# Reshaping a nanobody against an ABM domain protein

The target is an ABM domain-containing protein from the yeast Lipomyces. Its site spans helices, strands and loops, mixing hydrophobic and charged side chains.

Target sequence: MTSTPLFMPPYYAVIFTSLLPEHSEEYGETSNEIYELAQGRPGFLGVDSVRDAGGQGATISYWRTEDDVTNFRKLATHRHAQHRGRVTFYERYEVRVAKVEKEYAWKRKEDGVGEYDKK

Starting nanobody: QVQLVESGGGVVQPGRSLRLSCAASGSIDSILRMGWYRQAPGKQRELVASISIPLGTTNYADSVKGRFTISRDNSKNTMYLQMNSLKPEDTAVYYCYARVILRIIGFQLDTENYWGQGTQVTVSS

Predicted structure:
């Protein structure tokens, strides 16, 4: 697990929390596709993702503007659900969009003393 | 819904070249990746080449590297496969495909592959 660098507020976080059922290998392969898509999108800043052994997880993607979030989501929207032949992997998920107005970071140094990142 | 129309197949002698074309229409803004598969008689369908739409990066099967080139014309929504130095083992039905984004759920894609009807390439003496 690695942390995302600081991005200099303001920016937007899309917070996706979920529960996967038993098997996670299919999820891992699918995740590479969305990361590839996001890397080419205007305003994409980065992503943090974690999942525990029980299948609970959180993925937070970071975007420069609210319009960047909206435009990313629109890539698929014109034909939403009309002929869907696929079932989501998740038992449940939640999506929240937040504006990040302040940030700071702290990191433990080799001597055990913490250090704040000055941005 | 994406429609794919292939063209350019045919019969050629070993060592010659062909260029396949695939024109895409419909929900083209939702295409994540395009490429070509092929299927020889009695064999499973195999990937030949693909191109990522967001990144433009390409991927090729080892058997065609250095001989085949995939490219794309954005103004015409058309993808090409230039096939040089053709060998009898390249004989197959070639299928254009597009991987289409159906839905974005948080930070996950729901996608589906759309296929063309296929075009026959035959390489023989």
């Amino acid at each position: 697990m690695t942390s995302t660098p600081l991005f200099m507020p303001p920016y937007y976080a899309v917070i996706f929390t979920s529960l996967l059922p038993e098997h996670s290998e299919e999820y891992g392969e699918t995740s590479n596709e969305i990361y590839e898509l996001a890397q080419g999108r205007p305003g994409f800043l980065g992503v943090d993702s974690v999942r525990d052994a029980g299948g609970q997880g959180a993925t937070i993607s970071y975007w420069r503007t609210e319009d960047d979030v909206t435009n990313f989501r629109k890539l698929a929207t014109h034909r939403h659900a009309q002929h869907r032949g696929r079932v989501t992997f998740y038992e449940r998920y939640e999506v929240r969009v937040a504006k990040v107005e302040k940030e700071y970071a702290w990191k433990r140094k080799e001597d055990g003393v913490g250090e704040y990142d000055k941005k | 819904q994406v429609q794919l129309v292939e063209s350019g197949g045919g019969v050629v002698q070993p060592g010659r070249s062909l260029r396949l074309s695939c024109a895409a229409s419909g929900s083209i803004d939702s295409i994540l990746r395009m490429g070509w598969y092929r299927q020889a008689p009695g064999k499973q369908r195999e990937l030949v080449a693909s191109i990522s739409i967001p990144l433009g990066t390409t991927n090729y099967a080892d058997s065609v590297k250095g001989r085949f080139t995939i490219s794309r014309d954005n103004s015409k929504n058309t993808m090409y496969l230039q096939m040089n130095s053709l060998k009898p083992e390249d004989t197959a039905v070639y299928y254009c495909y597009a991987r289409v984004i159906l839905r974005i759920i948080g930070f996950q894609l729901d996608t589906e592959n759309y296929w063309g009807q296929g075009t026959q390439v035959t390489v023989s003496s």

All structures and binding effects here are computed, so experiments might show otherwise. Numbering runs sequentially along each chain, without an antibody scheme. Each variant mutates the current lead, initially the starting nanobody, and the partners that its residues touch always belong to the target.

## 1. D29W, I105G, F107V

In the binder's CDR1 loop, Asp29 grazes the target's Leu75. In CDR3, Ile105 rests on Tyr93, and Phe107 sits in a pocket including Ile34, Tyr35, Phe44 and Val47. True or false: these mutations weaken predicted binding?

True, and greatly. No reliable binding pose emerges, so the starting design stays. Shrinking two hydrophobic side chains plausibly leaves gaps, though Trp29 may also contribute.

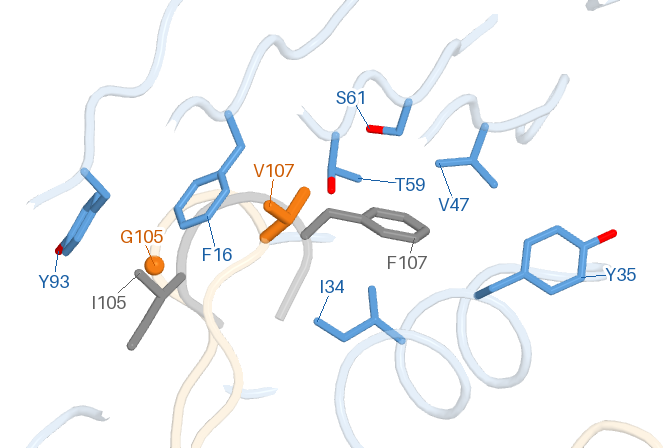
F107V and I105G, with old side chains gray, new ones orange, and target residues including Ile34, Tyr35 and Tyr93 blue. Only one of the repeated predictions is pictured each time, with dashes for its possible hydrogen bonds; the discussion ignores those that don't recur across predictions.

## 2. L55E, T57K, Q108L, L109K

In CDR2, Leu55 lies against the target's Glu36, which Thr57 only brushes. In CDR3, Gln108 touches Thr30 and Phe89 and hydrogen-bonds to Tyr90, while Leu109 meets Glu33, Ile34 and Leu37. Would you expect affinity to go up or down?

Far down, by prediction, with no convincing placement, so the variant is dropped. Glu55 may repel the target's Glu36, and Lys109 would bring charge onto a partly hydrophobic patch.

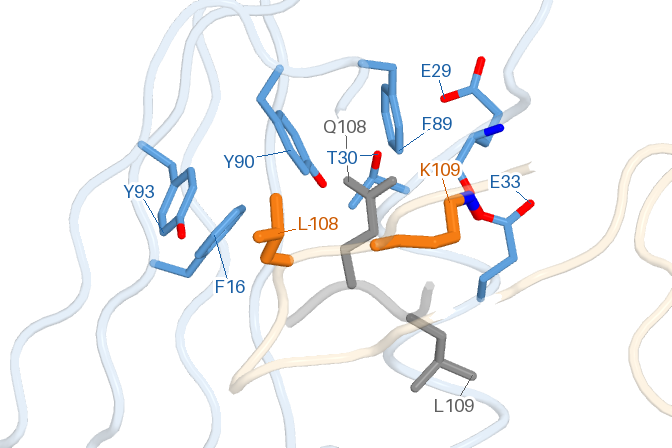
Q108L and L109K with the target's Thr30, Glu33, Phe89 and Tyr90.

## 3. L32F, R99K, I104V, F107L

Leu32 of CDR1 touches the target's Glu33 and Leu37. In CDR3, Arg99 forms a salt bridge with Glu33, Ile104 contacts Phe72 and Arg73, and Phe107 occupies its pocket. Does this set strengthen or weaken the complex?

It weakens the modelled complex and is set aside. The pose shifts: Leu107 keeps Ile34 but otherwise meets new partners, including Val14 and Trp63, and Val104 moves to Ala76. Phe32 adds Glu36 and Lys99 adds Glu29, but the binder's Ser30 and Ile101 lose contacts. Even conservative mutations, taken together, appear able to unseat the loop.

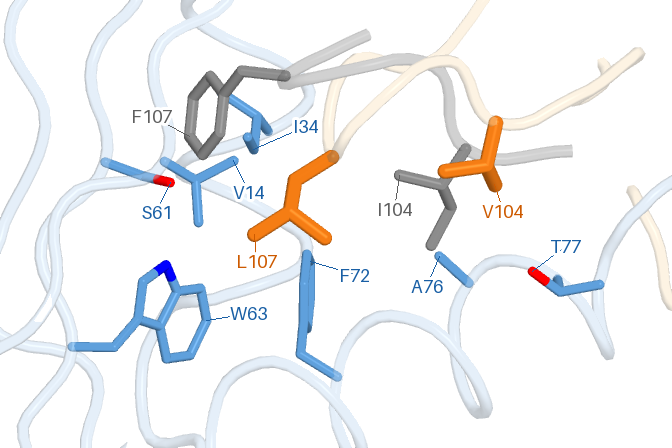
F107L and I104V with the target's Val14, Ile34, Trp63 and Ala76.

## 4. S30R, I105T, L109T

Ser30 of CDR1 hydrogen-bonds to the backbone of the target's Leu75. Ile105 contacts Tyr93, and Leu109 lies along the helix bearing Ile34. Is this variant predicted to be the better binder?

No, it is predicted far worse, lacks a credible pose and is discarded. The smaller, more polar threonines probably cover hydrophobic surface poorly, and Arg30 may fit badly.

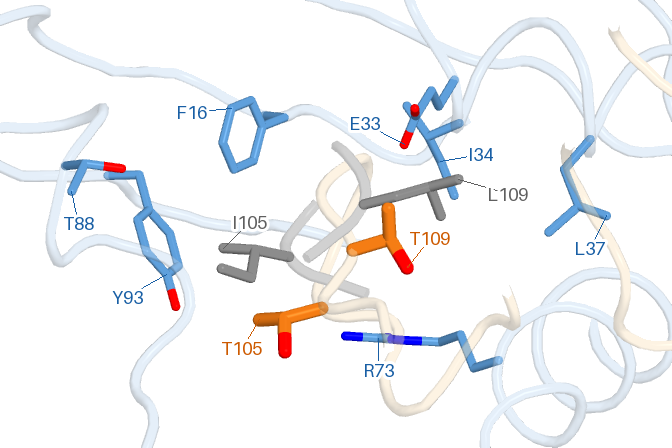
L109T and I105T with the target's Ile34, Leu37 and Tyr93.

## 5. Q108A

The binder's Gln108 lies against the target's Thr30 and Phe89 and hydrogen-bonds to Tyr90. Does alanine here make the nanobody stickier?

Yes, it is predicted stickier and becomes the current lead. Ala108 nestles against Phe16 and Tyr90. The binder's Ile105 also reaches Phe16 and its Tyr114 bonds to Arg79, while Ile104 leaves Arg73. A methyl group seems to suit this aromatic corner well enough to outweigh glutamine's lost hydrogen bond.

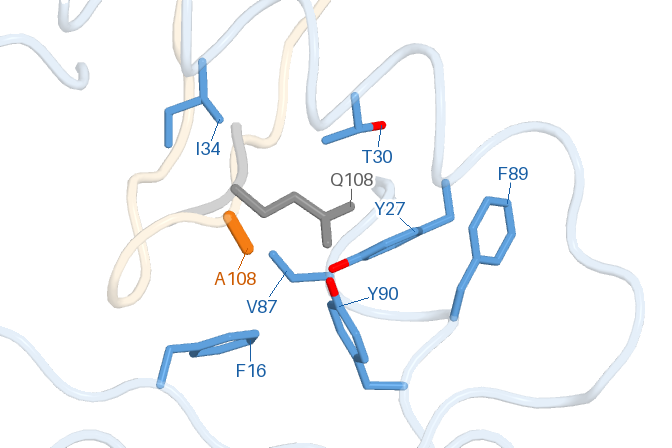
Q108A with the target's Phe16, Thr30, Phe89 and Tyr90.

## 6. G106W, A108E, T111V

In CDR3, Gly106 skims the target's Val14, Phe16, Phe72 and Val95. Ala108 meets Phe16 and Tyr90, and Thr111 grazes Glu33. In your assessment, do these mutations damage binding?

They do: predicted binding suffers severely, no dependable pose remains, and the current lead stands. Tryptophan may not fit where glycine sits, and glutamate would be costly to bury among aromatic rings.

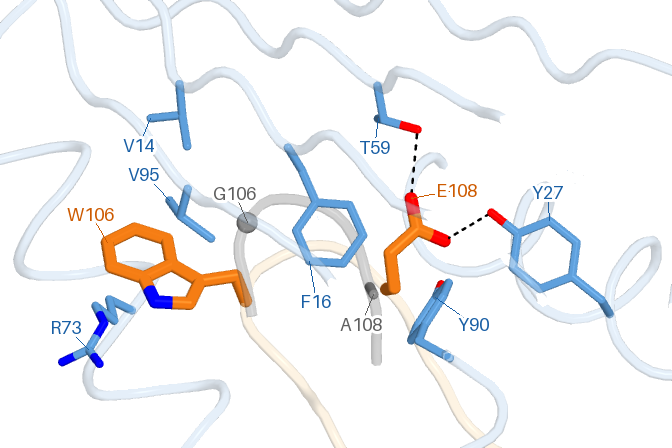
A108E and G106W with the target's Val14, Phe16, Tyr90 and Val95.

## 7. R103G, G106F, A108D

Arg103 of CDR3 leans on the target's His80 and hydrogen-bonds to Tyr93, while Gly106 and Ala108 lie by Phe16. True or false: this variant is a weaker binder?

True, it is predicted much weaker, cannot be placed reliably and is dropped. Crowding at position 106, buried charge at 108 and the loss of arginine's contacts are all plausible causes.

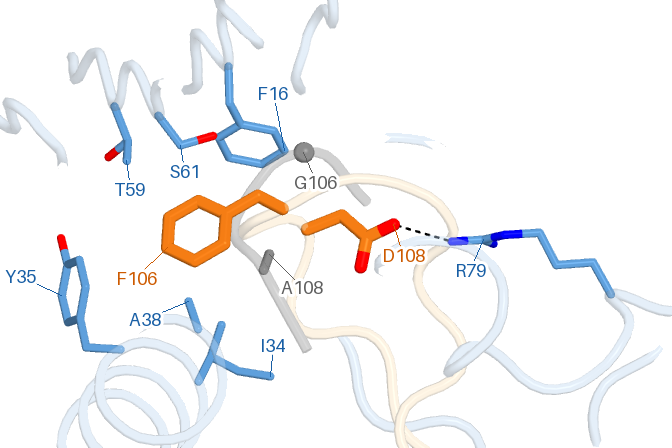
G106F and A108D with the target's Phe16, Ile34 and Tyr35.

## 8. D110W

In the current lead, Asp110 of CDR3 touches the target's Val87. In your opinion, does tryptophan push affinity up or down?

Neither way, the prediction suggests, so the current lead keeps aspartate. Trp110 lies against Tyr90 and Tyr93, the binder's Ile104 regains Arg73 and its Phe107 adds Phe72, but Tyr114 loses its bond to Arg79. The gains and losses may simply cancel.

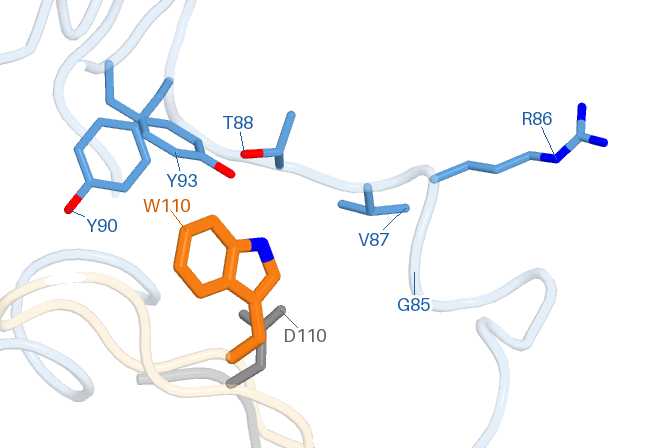
D110W with the target's Val87, Tyr90 and Tyr93.

## 9. I101S, L102Q, E112H

Ile101 of CDR3 contacts the target's Leu37, Leu75 and Ala76, and its backbone pairs with that of Thr77. Leu102 brushes Ala76, Thr77 and His80, and Glu112 grazes Arg79. Is the complex strengthened or weakened?

It is greatly weakened in the model, with no trustworthy pose, and the variant is discarded. Serine would remove hydrophobic contact between two parts of the site, a likely cause that is not tested alone.

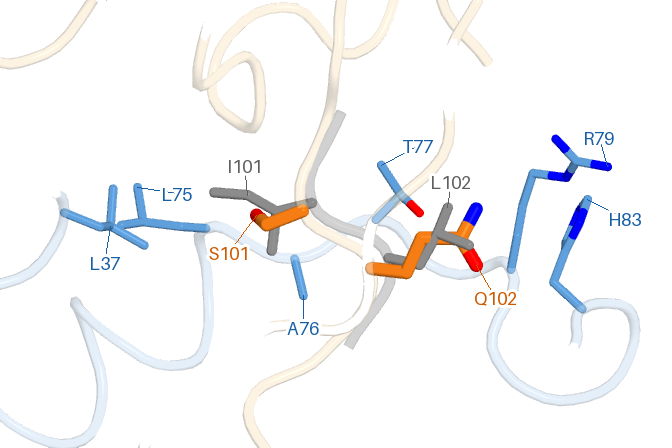
L102Q and I101S, laid onto the earlier design's pose, with the target's Leu37, Leu75, Ala76 and Thr77.

## 10. I101M, G106V, L109N, Y114A

Within CDR3, Ile101 spans the target's Leu37 and Leu75, Gly106 skims Val14 and Phe16, Leu109 touches Glu33 and Ile34, and Tyr114 hydrogen-bonds to Arg79. Is this variant predicted to bind better?

No, far worse, and without a convincing pose, so the current lead stays. Polar Asn109 and branched Val106 are reasonable suspects, but the four effects cannot be separated.

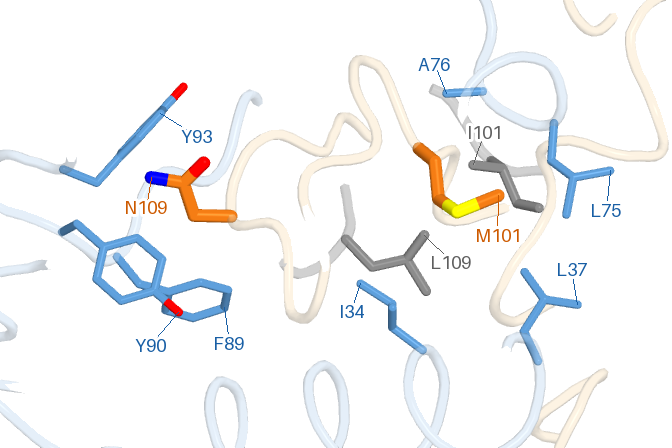
I101M and L109N with the target's Ile34, Leu37, Leu75 and Ala76.

## 11. S30N, R33K, R103E, D110W

In CDR1, Ser30 bonds to the backbone of the target's Leu75, and Arg33 now only grazes Glu36. In CDR3, Arg103 meets His80 and Tyr93, and Asp110 touches Val87. Do these mutations make the binder stickier?

Yes, it is computed to be stickier, and all four carry forward. Asn30 keeps the backbone bond and adds Thr77, Lys33 pairs with Glu33, and Trp110 meets Tyr90 and Tyr93. Glu103 forms a salt bridge with Arg73 and a hydrogen bond to His78, while the neighbouring Leu102 gains backbone bonds to His78 and Arg79.

An acid plausibly suits this basic stretch of the target. Since D110W alone changes little, the gain probably needs at least one of the other mutations.

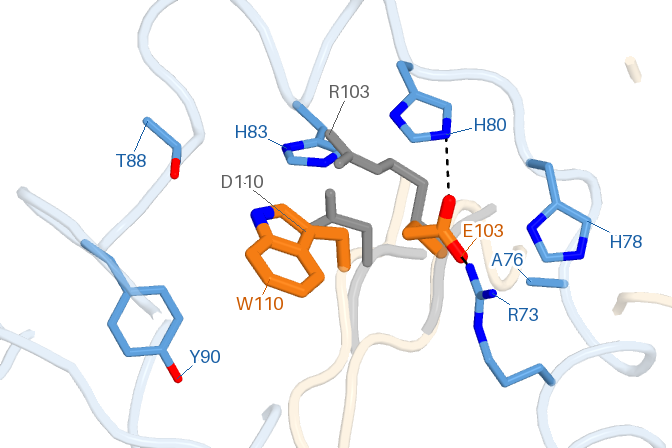
R103E and D110W with the target's Arg73, His78, His80 and Tyr90.

## 12. N30G, P54L, F107L, T111R

Asn30 contacts the target's Leu75 and Thr77, and Pro54 of CDR2 rests on Leu37. Phe107 fills the pocket by Ile34 and Phe44, while Thr111 brushes Thr30 and Glu33. Would you judge this set damaging to binding?

It is: predicted binding falls sharply, no reliable pose is found, and the variant is dropped. Both variants carrying F107L fare worse, hinting that leucine cannot replace the ring, although neither isolates it.

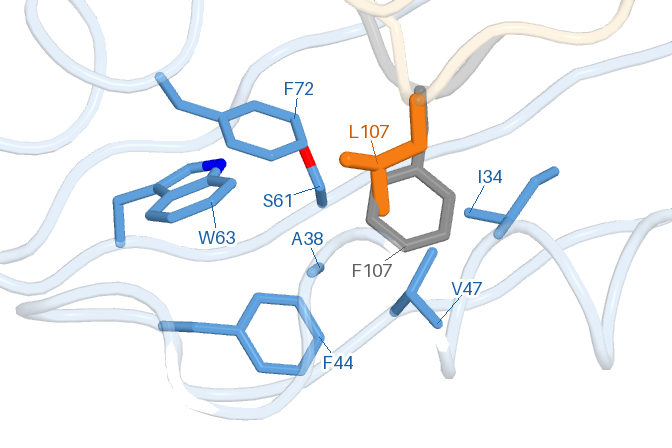
F107L with the target's Ile34, Phe44, Val47 and Phe72.

## 13. P54F, L109F, T111V

The binder's Pro54 touches the target's Leu37. Leu109 lies on Thr30, Glu33 and Ile34, and Thr111 makes only glancing contact with that helix. True or false: these mutations make a weaker binder?

False, the variant is predicted stronger and becomes the current lead. Phe54 spans Leu37 and Leu75. Phe109 contacts Tyr27, Thr30, Ser31, Ile34 and Phe89, with a backbone bond to Tyr90, and Val111 also meets Phe89. The binder's Asn30 gains Ala76, its Ser52 switches from Glu36 to Glu33, and Thr57 loses Glu36. Broader hydrophobic coverage may explain the gain.

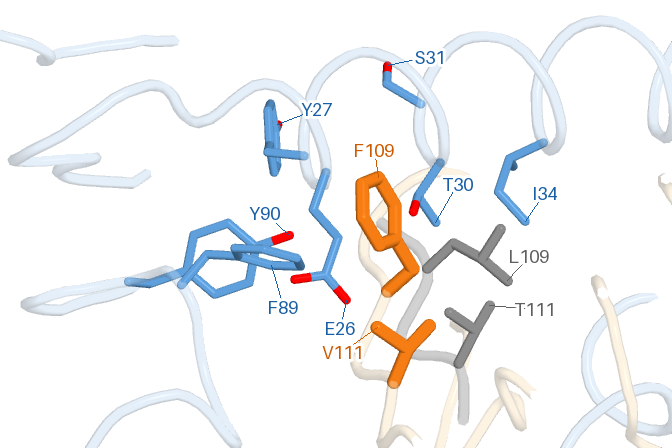
L109F and T111V with the target's Tyr27, Ile34, Phe89 and Tyr90.

## 14. R99H, I105Y, F109S

Arg99 now forms salt bridges with the target's Glu26 and Glu29. Ile105 touches Val95, and Phe109 sits among Tyr27, Ile34 and Phe89. Do the mutations strengthen or weaken the complex?

They weaken it drastically in the prediction, leaving no credible pose, and are not kept. Mostly uncharged histidine probably forfeits the salt bridges, serine would uncover hydrophobic surface, and tyrosine may crowd its neighbours.

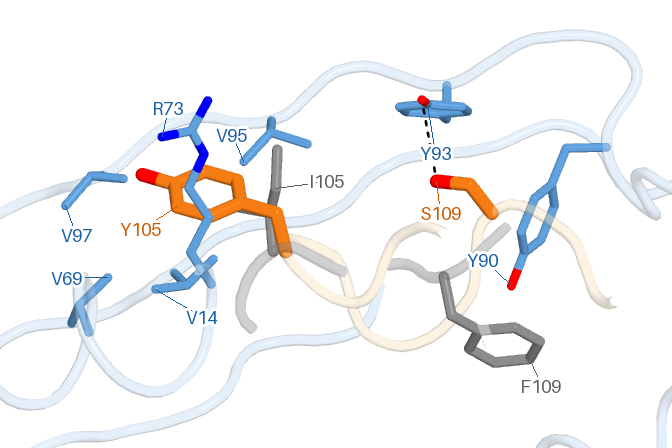
F109S and I105Y with the target's Val14, Tyr90, Tyr93 and Val95.

## 15. F109L

The binder's Phe109 reaches from the target's Tyr27 and Ile34 to Phe89. Is the variant restoring leucine predicted to be the better binder?

No, it is predicted comparable, and Phe109 stays. Leu109 touches Thr30, Glu33 and Ile34, while the binder's Leu32 regains Leu37 and its Arg99 pairs again with Glu33. Either hydrophobic side chain seems adequate, suggesting that the gain in variant 13 owes more to P54F, T111V or both.

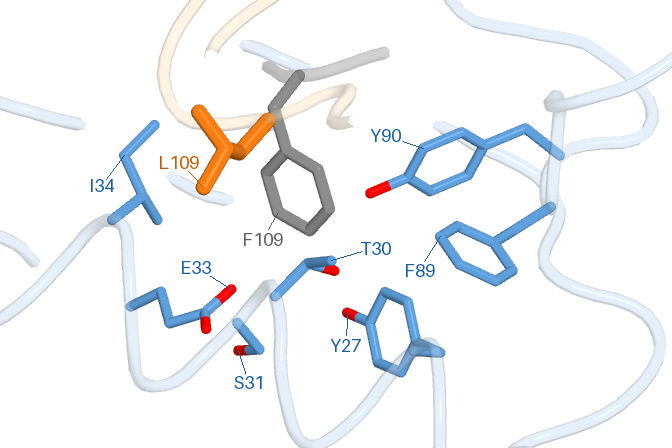
F109L with the target's Tyr27, Thr30, Glu33, Ile34 and Phe89.

## 16. R99Y, G106V, A108G

Arg99 pairs with the target's Glu26 and Glu29. Gly106 lightly touches several residues, including Val14, Trp63 and Phe72, and Ala108 rests on Phe16. Is the binder stickier after these mutations?

No, it is predicted far less sticky, with no dependable placement, so the current lead holds. Tyrosine loses the positive charge and glycine the methyl contact, while Val106 may obstruct a tight space. Any of these could contribute.

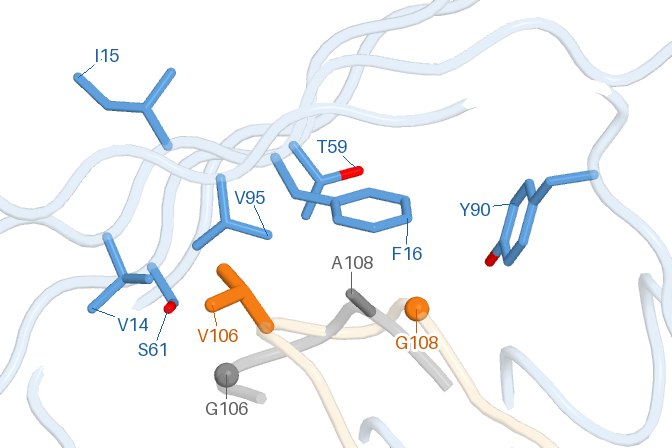
G106V and A108G with the target's Val14, Phe16 and Ser61.

## 17. L55V, A108D, E112M

Leu55 of CDR2 lies along the target's Glu33, Glu36 and Leu37. Ala108 contacts Phe16, and Glu112 grazes His83. By your assessment, does this set harm binding?

It does: modelled binding suffers heavily, no convincing pose appears, and the variant is dropped. Every variant with an acid at position 108 fares badly, consistent with unfavourable charge beside the target's Phe16, though each carries other mutations too.

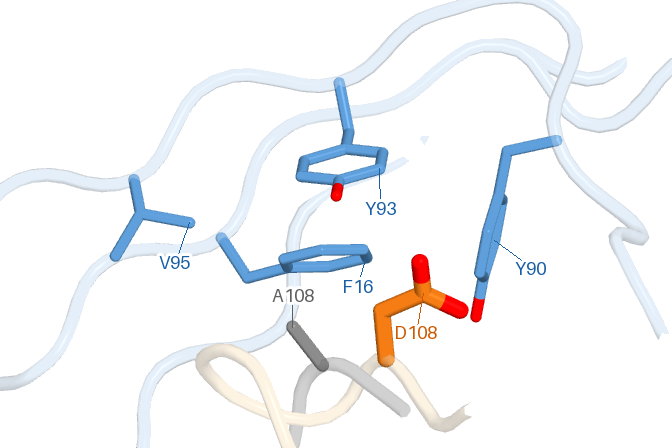
A108D with the target's Phe16, Tyr90, Tyr93 and Val95.

## What does this target want from a binder?

Variant 13 is the best design overall, predicted to bind far better than the start, with moderate confidence in its modelled interface. It carries S30N, R33K, P54F, R103E, Q108A, L109F, D110W and T111V.

Final nanobody: QVQLVESGGGVVQPGRSLRLSCAASGSIDNILKMGWYRQAPGKQRELVASISIFLGTTNYADSVKGRFTISRDNSKNTMYLQMNSLKPEDTAVYYCYARVILEIIGFAFWVENYWGQGTQVTVSS

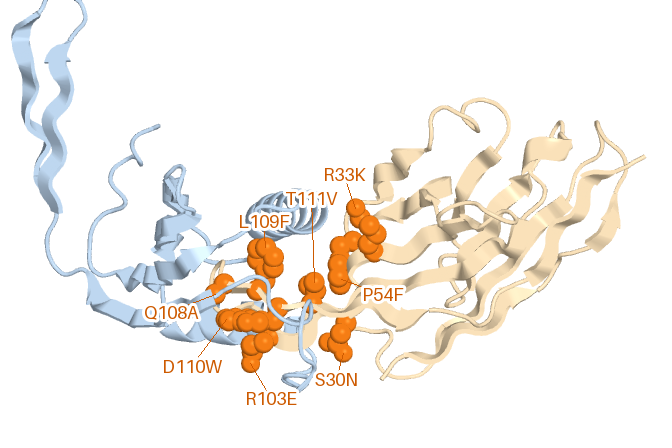
The whole final complex, with the target pale blue, the binder pale orange and side chains that differ from the start as orange spheres.

The predictions favor a largely hydrophobic CDR3 carrying the interface: Phe107 in the pocket, isoleucines at 101, 104 and 105, and leucine or phenylalanine at 109. Between these, they favor small residues, Gly106 and Ala108. Only Q108A is shown to help by itself, so most other preferences are inferred from combined mutations.

Around that core, the favored design sets Phe54 against the target's Leu37 and Leu75, Val111 against its Phe89, and Asn30 within hydrogen-bonding reach of its backbone. Charges are complementary, with the binder's Lys33 and Arg99 facing the acidic helix and its Glu103 facing the target's Arg73.

The predictions argue against bulk at binder position 106, acids at 108, a smaller side chain at 107, and polar replacements at 101, 105 or 109.